# Editing a nanobody against a bacterial MIP18 family-like domain-containing protein

The nanobody covered a surface made mostly of loops, with a few helical residues, on a bacterial MIP18 family-like domain-containing protein. This patch mixed hydrophobic side chains with polar groups and exposed backbone. All structures and effects on binding described here were computed, not measured.

Target sequence: METTTLTEAELKEEIVKAIKRVYDPEIPVDVYELGLIYDLKIFPVNNVYVSMTLTSPSCPSAGTLPGEVEQRIREVEGVNDVSLELTFDPPYTTEMMSEEARLELGFM

Starting nanobody: EVQLVESGGGLVQAGGSLRLFCAASGFTFDDDPDAWLRQAPGKRREWVATIQYDGIARYADSVKDRFTISRDNAKNTVSLQMNSLKPEDTAIYFCARIVEYSEGGLSGIRFYWGQGTQVTVSS

Co-folded model of the target and the binder:
């Protein structure tokens, strides 16, 4: 297994950039700014764990959005493997959006 | 039932101005935020401006100081004044109403969209 020269912090920054290219199909905000990423961890040999949710349990995107997030992370140079967990605990709320996204959408 | 209808699009030369209008009807409540978004050829629909019921407005950096969003609560309309137009402003412009819902302890948002109005800026 080849070790990259990127630090864990640098790799995490690249992973976040990749996640921010994924948009909800109904809401024109990227999934990171929406607050859909509950956890992001990098483990030895650059195995990545991501925990994410959807805006509701019955969201039509449930069949496609997690796969797109996983794929964009796998495409990041230095990432070895990706494990993505889809969870609805805690339930999503609009308070999970970034402050910038809430202001852009007119919440609070 | 619920409906958003855009109007005011057209062809304009660079440096020119247009005013877009959006009429909302059929909503049970009219105090949710309204927004303008746009979609240029080959690009993702992007946020342009949002206005809250109380008149507080925000703008994307690319249109700040050139565009002004406003709403007329009595007429249930929203408008977008676009000045100093550039060729890169060419897009289909969509009006949207952004409704937050909460049922049984779950929350989320839903966008209601108009069909869009074309704006073409020529050099």

Numbering runs sequentially along each chain and follows no antibody scheme.

At the start, the binder's framework residues L37 and W113 lay against target P28, R44 against target Y23, and W47 against target E104. Of its three binding loops, CDR1 and CDR2 met the target's C-terminal stretch, while CDR3 reached across target I27, T94 and F107.

## P33W, T50Y and F111K

This candidate enlarged binder P33, which touched target G106, and binder T50, which met target L105 and hydrogen-bonded to the E104 backbone. It also put lysine at binder F111, which rested on target I27, P28 and L105. The edits were predicted to weaken binding and were dropped. No reliable pose emerged. Charge in a hydrophobic patch or crowding by the new rings could have been responsible.

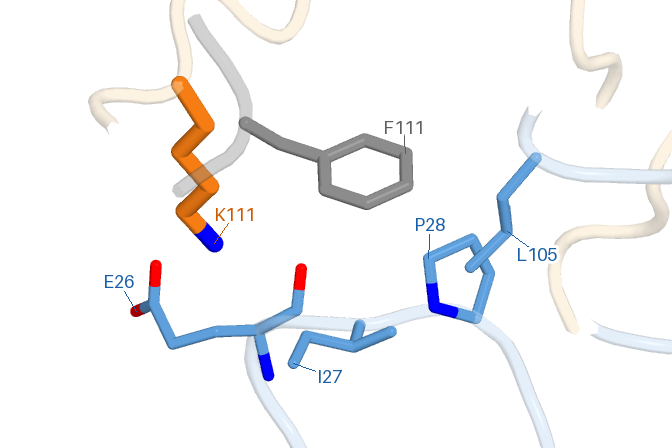
Binder F111K overlaid on the earlier pose, with the old side chain gray, the new one orange, and target E26, I27, P28 and L105 blue. Dashes in these pictures mark polar contacts in a single prediction; a bond that most other predictions lack is treated as absent in the text.

## P33T and I109W

Binder P33, beside target G106, became threonine. In CDR3, I109, nestled among target I27, T94, M97 and F107, became tryptophan. The modelled interface deteriorated, so the starting design remained the current lead. The new contacts were uncertain; the indole may have been too bulky, or CDR1 may have needed proline's rigidity.

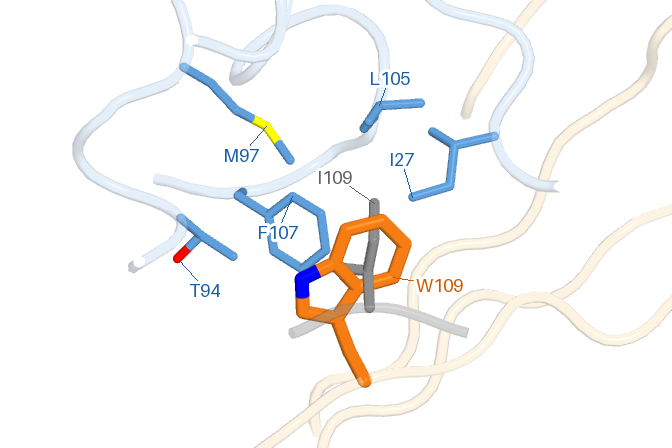
Binder I109W laid onto the earlier pose, near target I27, T94, M97, L105 and F107.

## R58Y

In CDR2, R58 leaned on target L103 and was replaced by tyrosine. The edit was predicted to be harmless but offered no gain and was not kept. Tyrosine still met L103, suggesting that a ring could stand in for arginine's aliphatic stem.

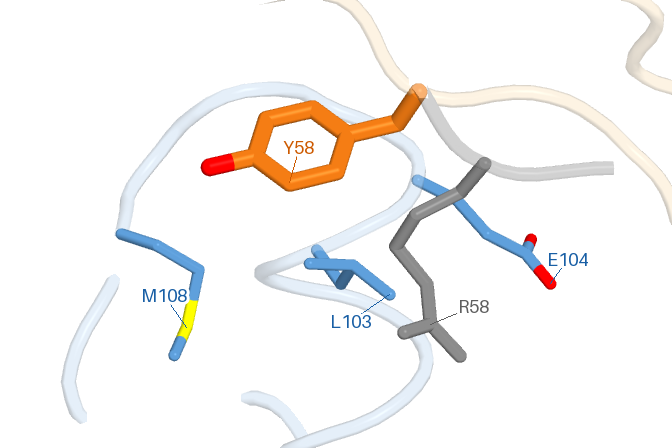
Binder R58Y with target L103, E104 and M108.

## P33G, I109F and F111Y

Glycine replaced binder P33 next to target G106, while binder I109 and F111, which shared target I27, became phenylalanine and tyrosine. The combination was predicted to destabilize the complex and was discarded. The binder could not be placed with confidence. A looser CDR1, extra bulk and a hydroxyl in nonpolar surroundings were all plausible causes.

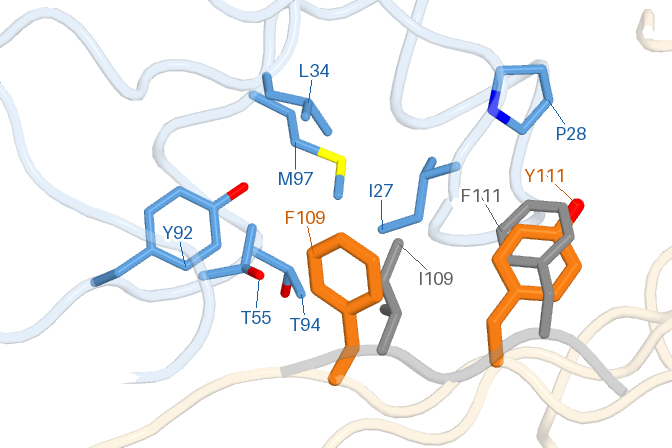
Binder I109F and F111Y with target I27, P28, L34, T55, Y92, T94 and M97.

## Q52R and E100K

Binder Q52, which touched target G106, became arginine. Binder E100, which lay against target T94 and F107 and hydrogen-bonded to T94, became lysine. The pair was predicted to strengthen binding, and this candidate became the current lead.

R52 kept the G106 contact and added a hydrogen bond to the backbone of target M108. K100 retained both neighbours but lost its hydrogen bond. Arginine's reach may have helped, as may added positive charge facing an acidic target, but neither edit was tested alone.

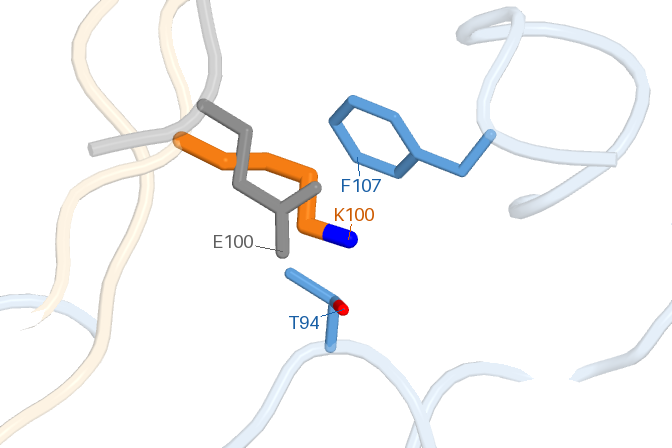
Binder E100K with target T94 and F107.

## R58L and G108N

Binder R58, now salt-bridged to target E100 as well as touching L103, became leucine. Binder G108, which grazed target T55, became asparagine. Predicted binding was essentially unchanged, and the current lead stayed.

L58 kept L103 without the salt bridge, and N108 hydrogen-bonded to the T55 backbone. Elsewhere, CDR3 gained contacts with target T93 but lost some with T94 and P57. Gains and losses may have cancelled.

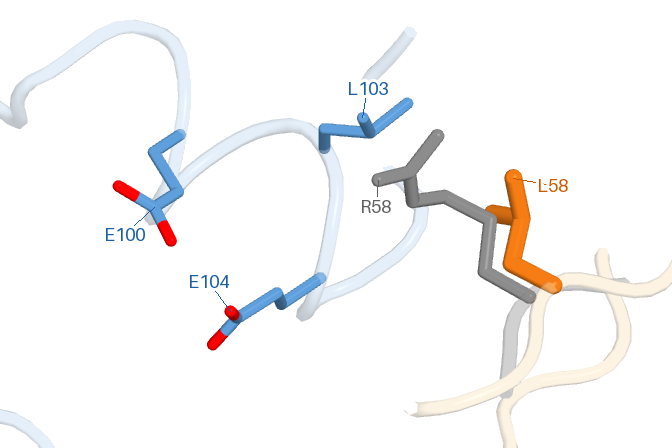
Binder R58L with target E100, L103 and E104.

## P33M and R52S

Methionine replaced binder P33, now against target G106 and F107, and serine replaced binder R52, which reached the target M108 backbone. The edits were predicted to diminish binding sharply and were rejected. No dependable pose was found. Serine was probably too short for arginine's hydrogen bond, though losing proline could also explain the result.

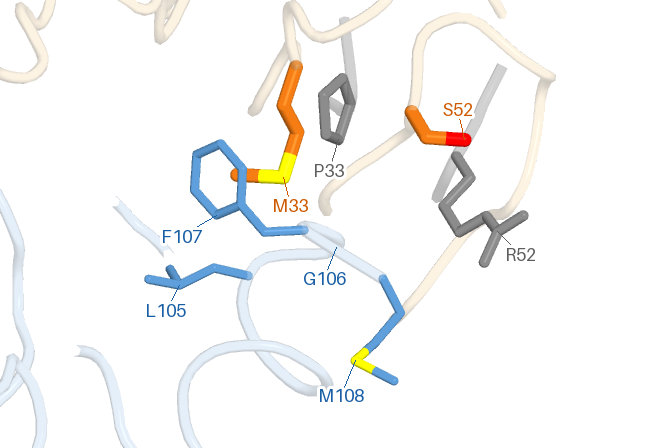
Binder P33M and R52S with target L105, G106, F107 and M108.

## R58W, G105H and G108H

Binder R58, the partner of target E100 and L103, became tryptophan. Histidines replaced binder G105, which had no lasting target contact, and G108, which skimmed target T55. The modelled interface deteriorated greatly, and none of the edits was kept. With the pose unresolved, the cause was unclear; tryptophan may have crowded the interface, or CDR3 may have needed a flexible G105.

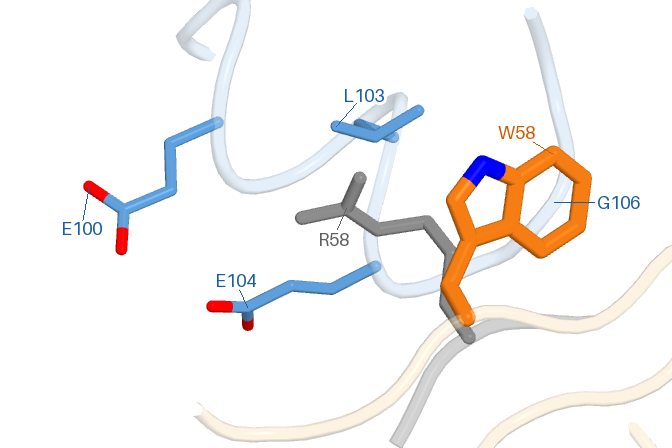
Binder R58W with target E100, L103, E104 and G106.

## G104D

Binder G104, a CDR3 residue without a consistent target partner, became aspartate. The edit was predicted to be neutral and was not adopted. Aspartate found no partner either, so its charge probably lay too far away to matter.

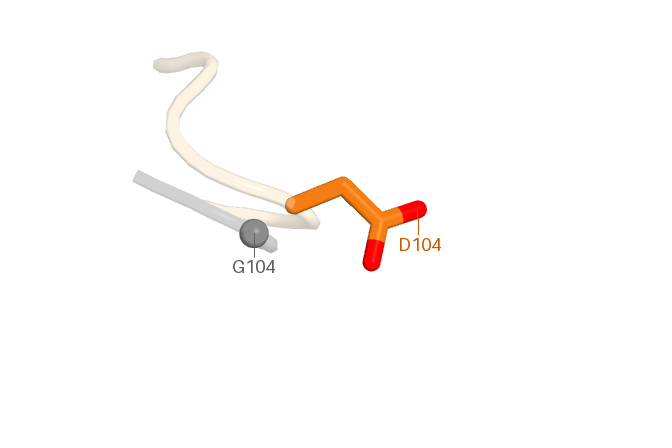
Binder G104D, with no target residue close enough to draw.

## I109L

Binder I109, in contact with target I27, T94, M97 and F107, was exchanged for its isomer leucine. The modelled interface fared about the same, and the current lead kept isoleucine. Leucine lost T94 but held the three hydrophobic partners, suggesting that a similarly sized aliphatic side chain sufficed.

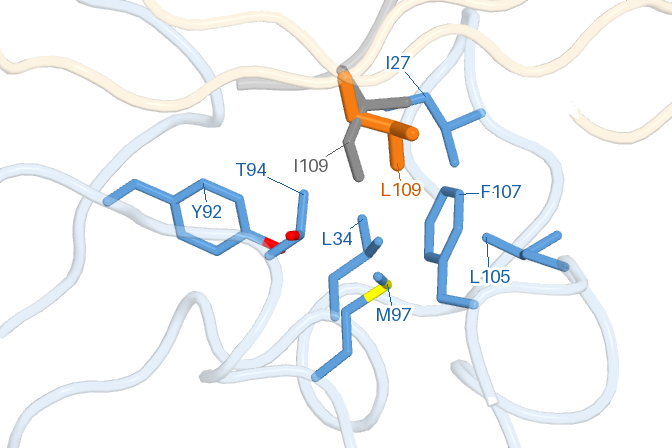
Binder I109L among target residues including I27, T94, M97 and F107.

## P33D

Binder P33, against target G106 and F107, was changed to aspartate. This single edit was predicted to be very harmful and was discarded. Although no trustworthy pose remained, the result isolated position 33. Aspartate probably sacrificed proline's backbone restraint and nonpolar packing while bringing negative charge toward an acidic target.

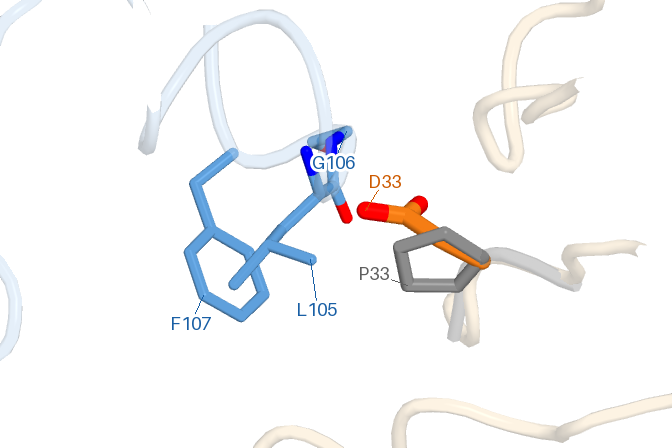
Binder P33D superimposed on the earlier pose, beside target L105, G106 and F107.

## S102Y

In CDR3, S102 made no persistent target contact and became tyrosine. Predicted binding hardly moved, so the current lead was retained. The ring did not engage the target either, presumably because this position lay outside the interface.

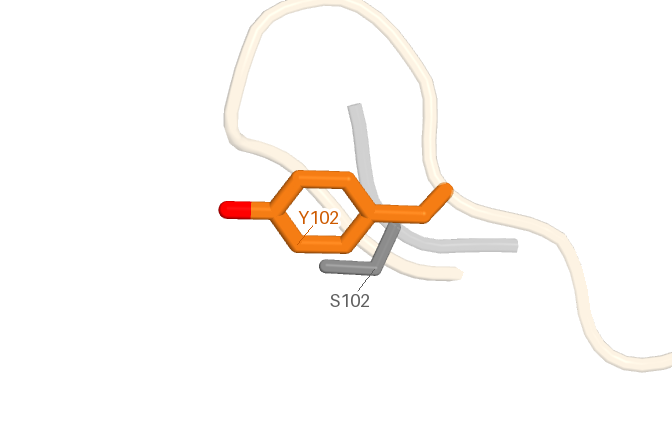
Binder S102Y, with no target residue near enough to show.

## P33D and K100H

Aspartate again replaced binder P33 beside target G106 and F107, while histidine replaced binder K100, which rested on target T94 and F107. The pair was predicted to destabilize the complex severely and was dropped. New contacts could not be assigned. P33D alone had done similar damage, so histidine's own effect remained unknown.

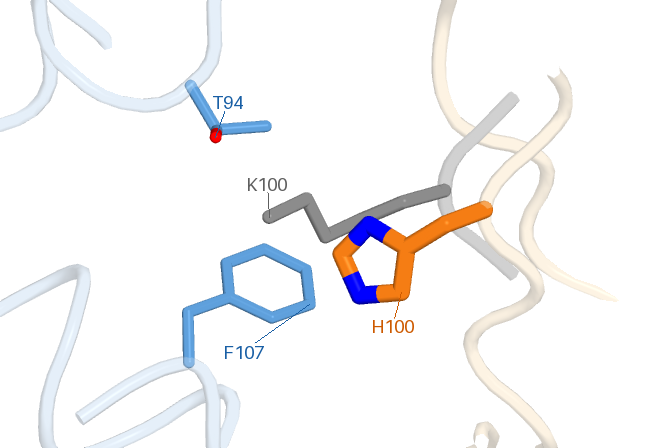
Binder K100H laid onto the earlier pose, with target T94 and F107.

## I56T, L106R and G108Y

Binder I56, with no regular target contact, became threonine. Binder L106, against target P57, became arginine, and binder G108, at the edge of target T55, became tyrosine. Together the edits were predicted to boost binding, and all three entered the current lead.

R106 touched target P91 as well as P57, Y108 only brushed target T55 and T94, and T56 stayed unengaged. Binder S107 gained a backbone-to-backbone hydrogen bond with target Y92. CDR3 may have settled more snugly, but no single edit could be credited.

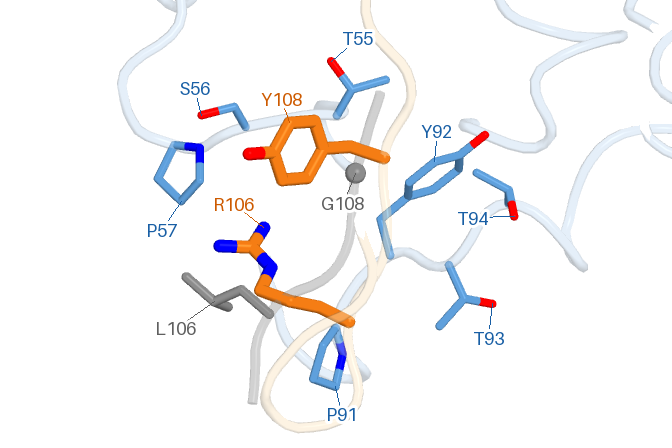
Binder L106R and G108Y with target residues including T55, P57, P91, Y92 and T94.

## F111H

Binder F111, whose ring lay on target I27, P28 and L105, became histidine. The edit was predicted to weaken binding drastically, and phenylalanine stayed. The candidate had no well-defined pose. A smaller, more polar ring probably suited this hydrophobic patch poorly, consistent with the earlier candidates carrying lysine or tyrosine here.

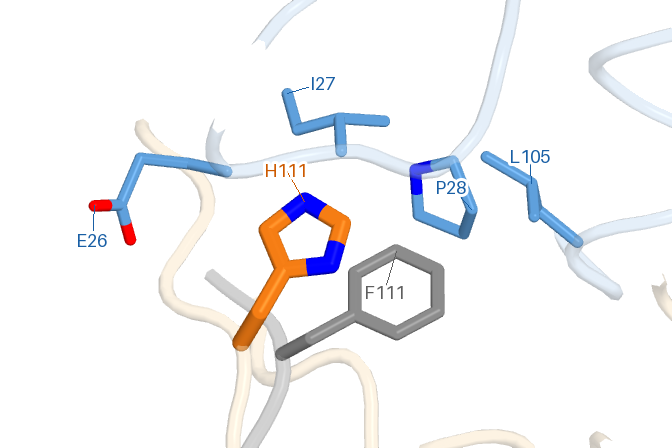
Binder F111H overlaid on the earlier pose, near target E26, I27, P28 and L105.

## I98L, K100E and R110P

Binder I98, against target L105 and F107, became leucine. Binder K100, which touched target T94 and F107 and now formed a salt bridge with E95, reverted to glutamate. Binder R110, lacking a stable target contact, became proline. The set was predicted to be highly harmful and was rejected.

No convincing pose was obtained. Glutamate may have repelled E95, proline may have distorted CDR3, or leucine may have fitted less well.

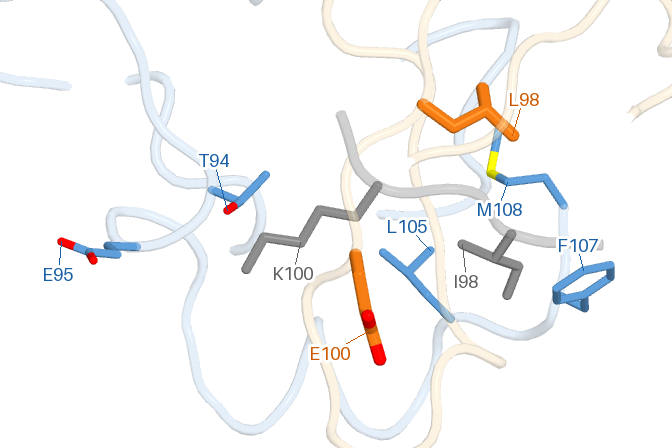
Binder K100E and I98L with target T94, E95, L105, F107 and M108.

## R110Y

Binder R110, still without a regular target partner, became tyrosine. The modelled interface improved, and the edit was carried forward. Y110 made no lasting target contact either, although binder S107 gained packing against target T94. Direct contacts did not explain the gain; an effect on loop shape was one possibility.

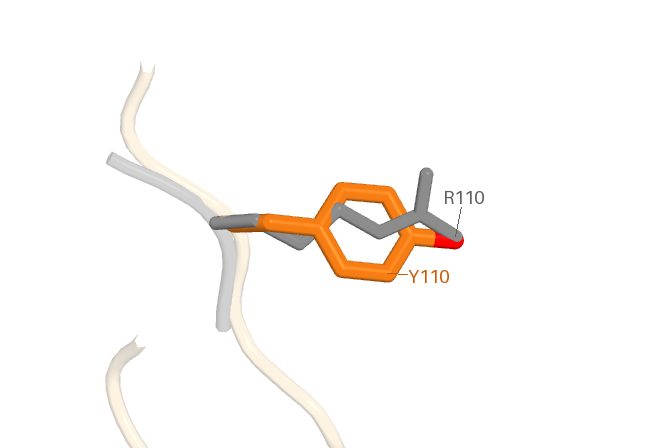
Binder R110Y, with no target residue within drawing range.

## The resulting design

The best design carried Q52R, I56T, E100K, L106R, G108Y and R110Y. It was predicted to bind far better than the start, with moderate confidence in the modelled interface.

Final nanobody: EVQLVESGGGLVQAGGSLRLFCAASGFTFDDDPDAWLRQAPGKRREWVATIRYDGTARYADSVKDRFTISRDNAKNTVSLQMNSLKPEDTAIYFCARIVKYSEGGRSYIYFYWGQGTQVTVSS

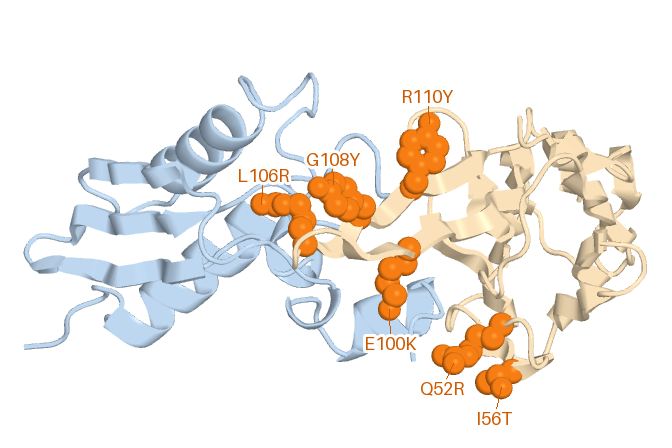
The whole final complex, with the target pale blue, the binder pale orange and the side chains that differ from the start as orange spheres.

## What this target wants from a binder

The predictions favored a hydrophobic centre: phenylalanine at binder 111 against target I27, P28 and L105, isoleucine or leucine at binder 109 against target I27 and F107, and binder I98 beside target L105 and F107. Proline was preferred at binder 33, although only aspartate was tested there alone. Binder W47 and T50 held the target E104 backbone, and the framework contacts were never varied.

Around that centre, the predictions favored long, positively charged side chains at binder 52, 100 and 106, each introduced alongside other edits, and hydrogen bonds to the target backbone from binder R52 and S107. Tyrosine at binder 110 appeared to help indirectly, while binder 58 tolerated tyrosine or leucine against target L103.

The predictions argued against polar or charged residues at binder 111 and against replacing P33. Less certainly, because these edits came in combinations, they also disfavored aromatic bulk at binder 109, a return to glutamate at 100 and proline at 110.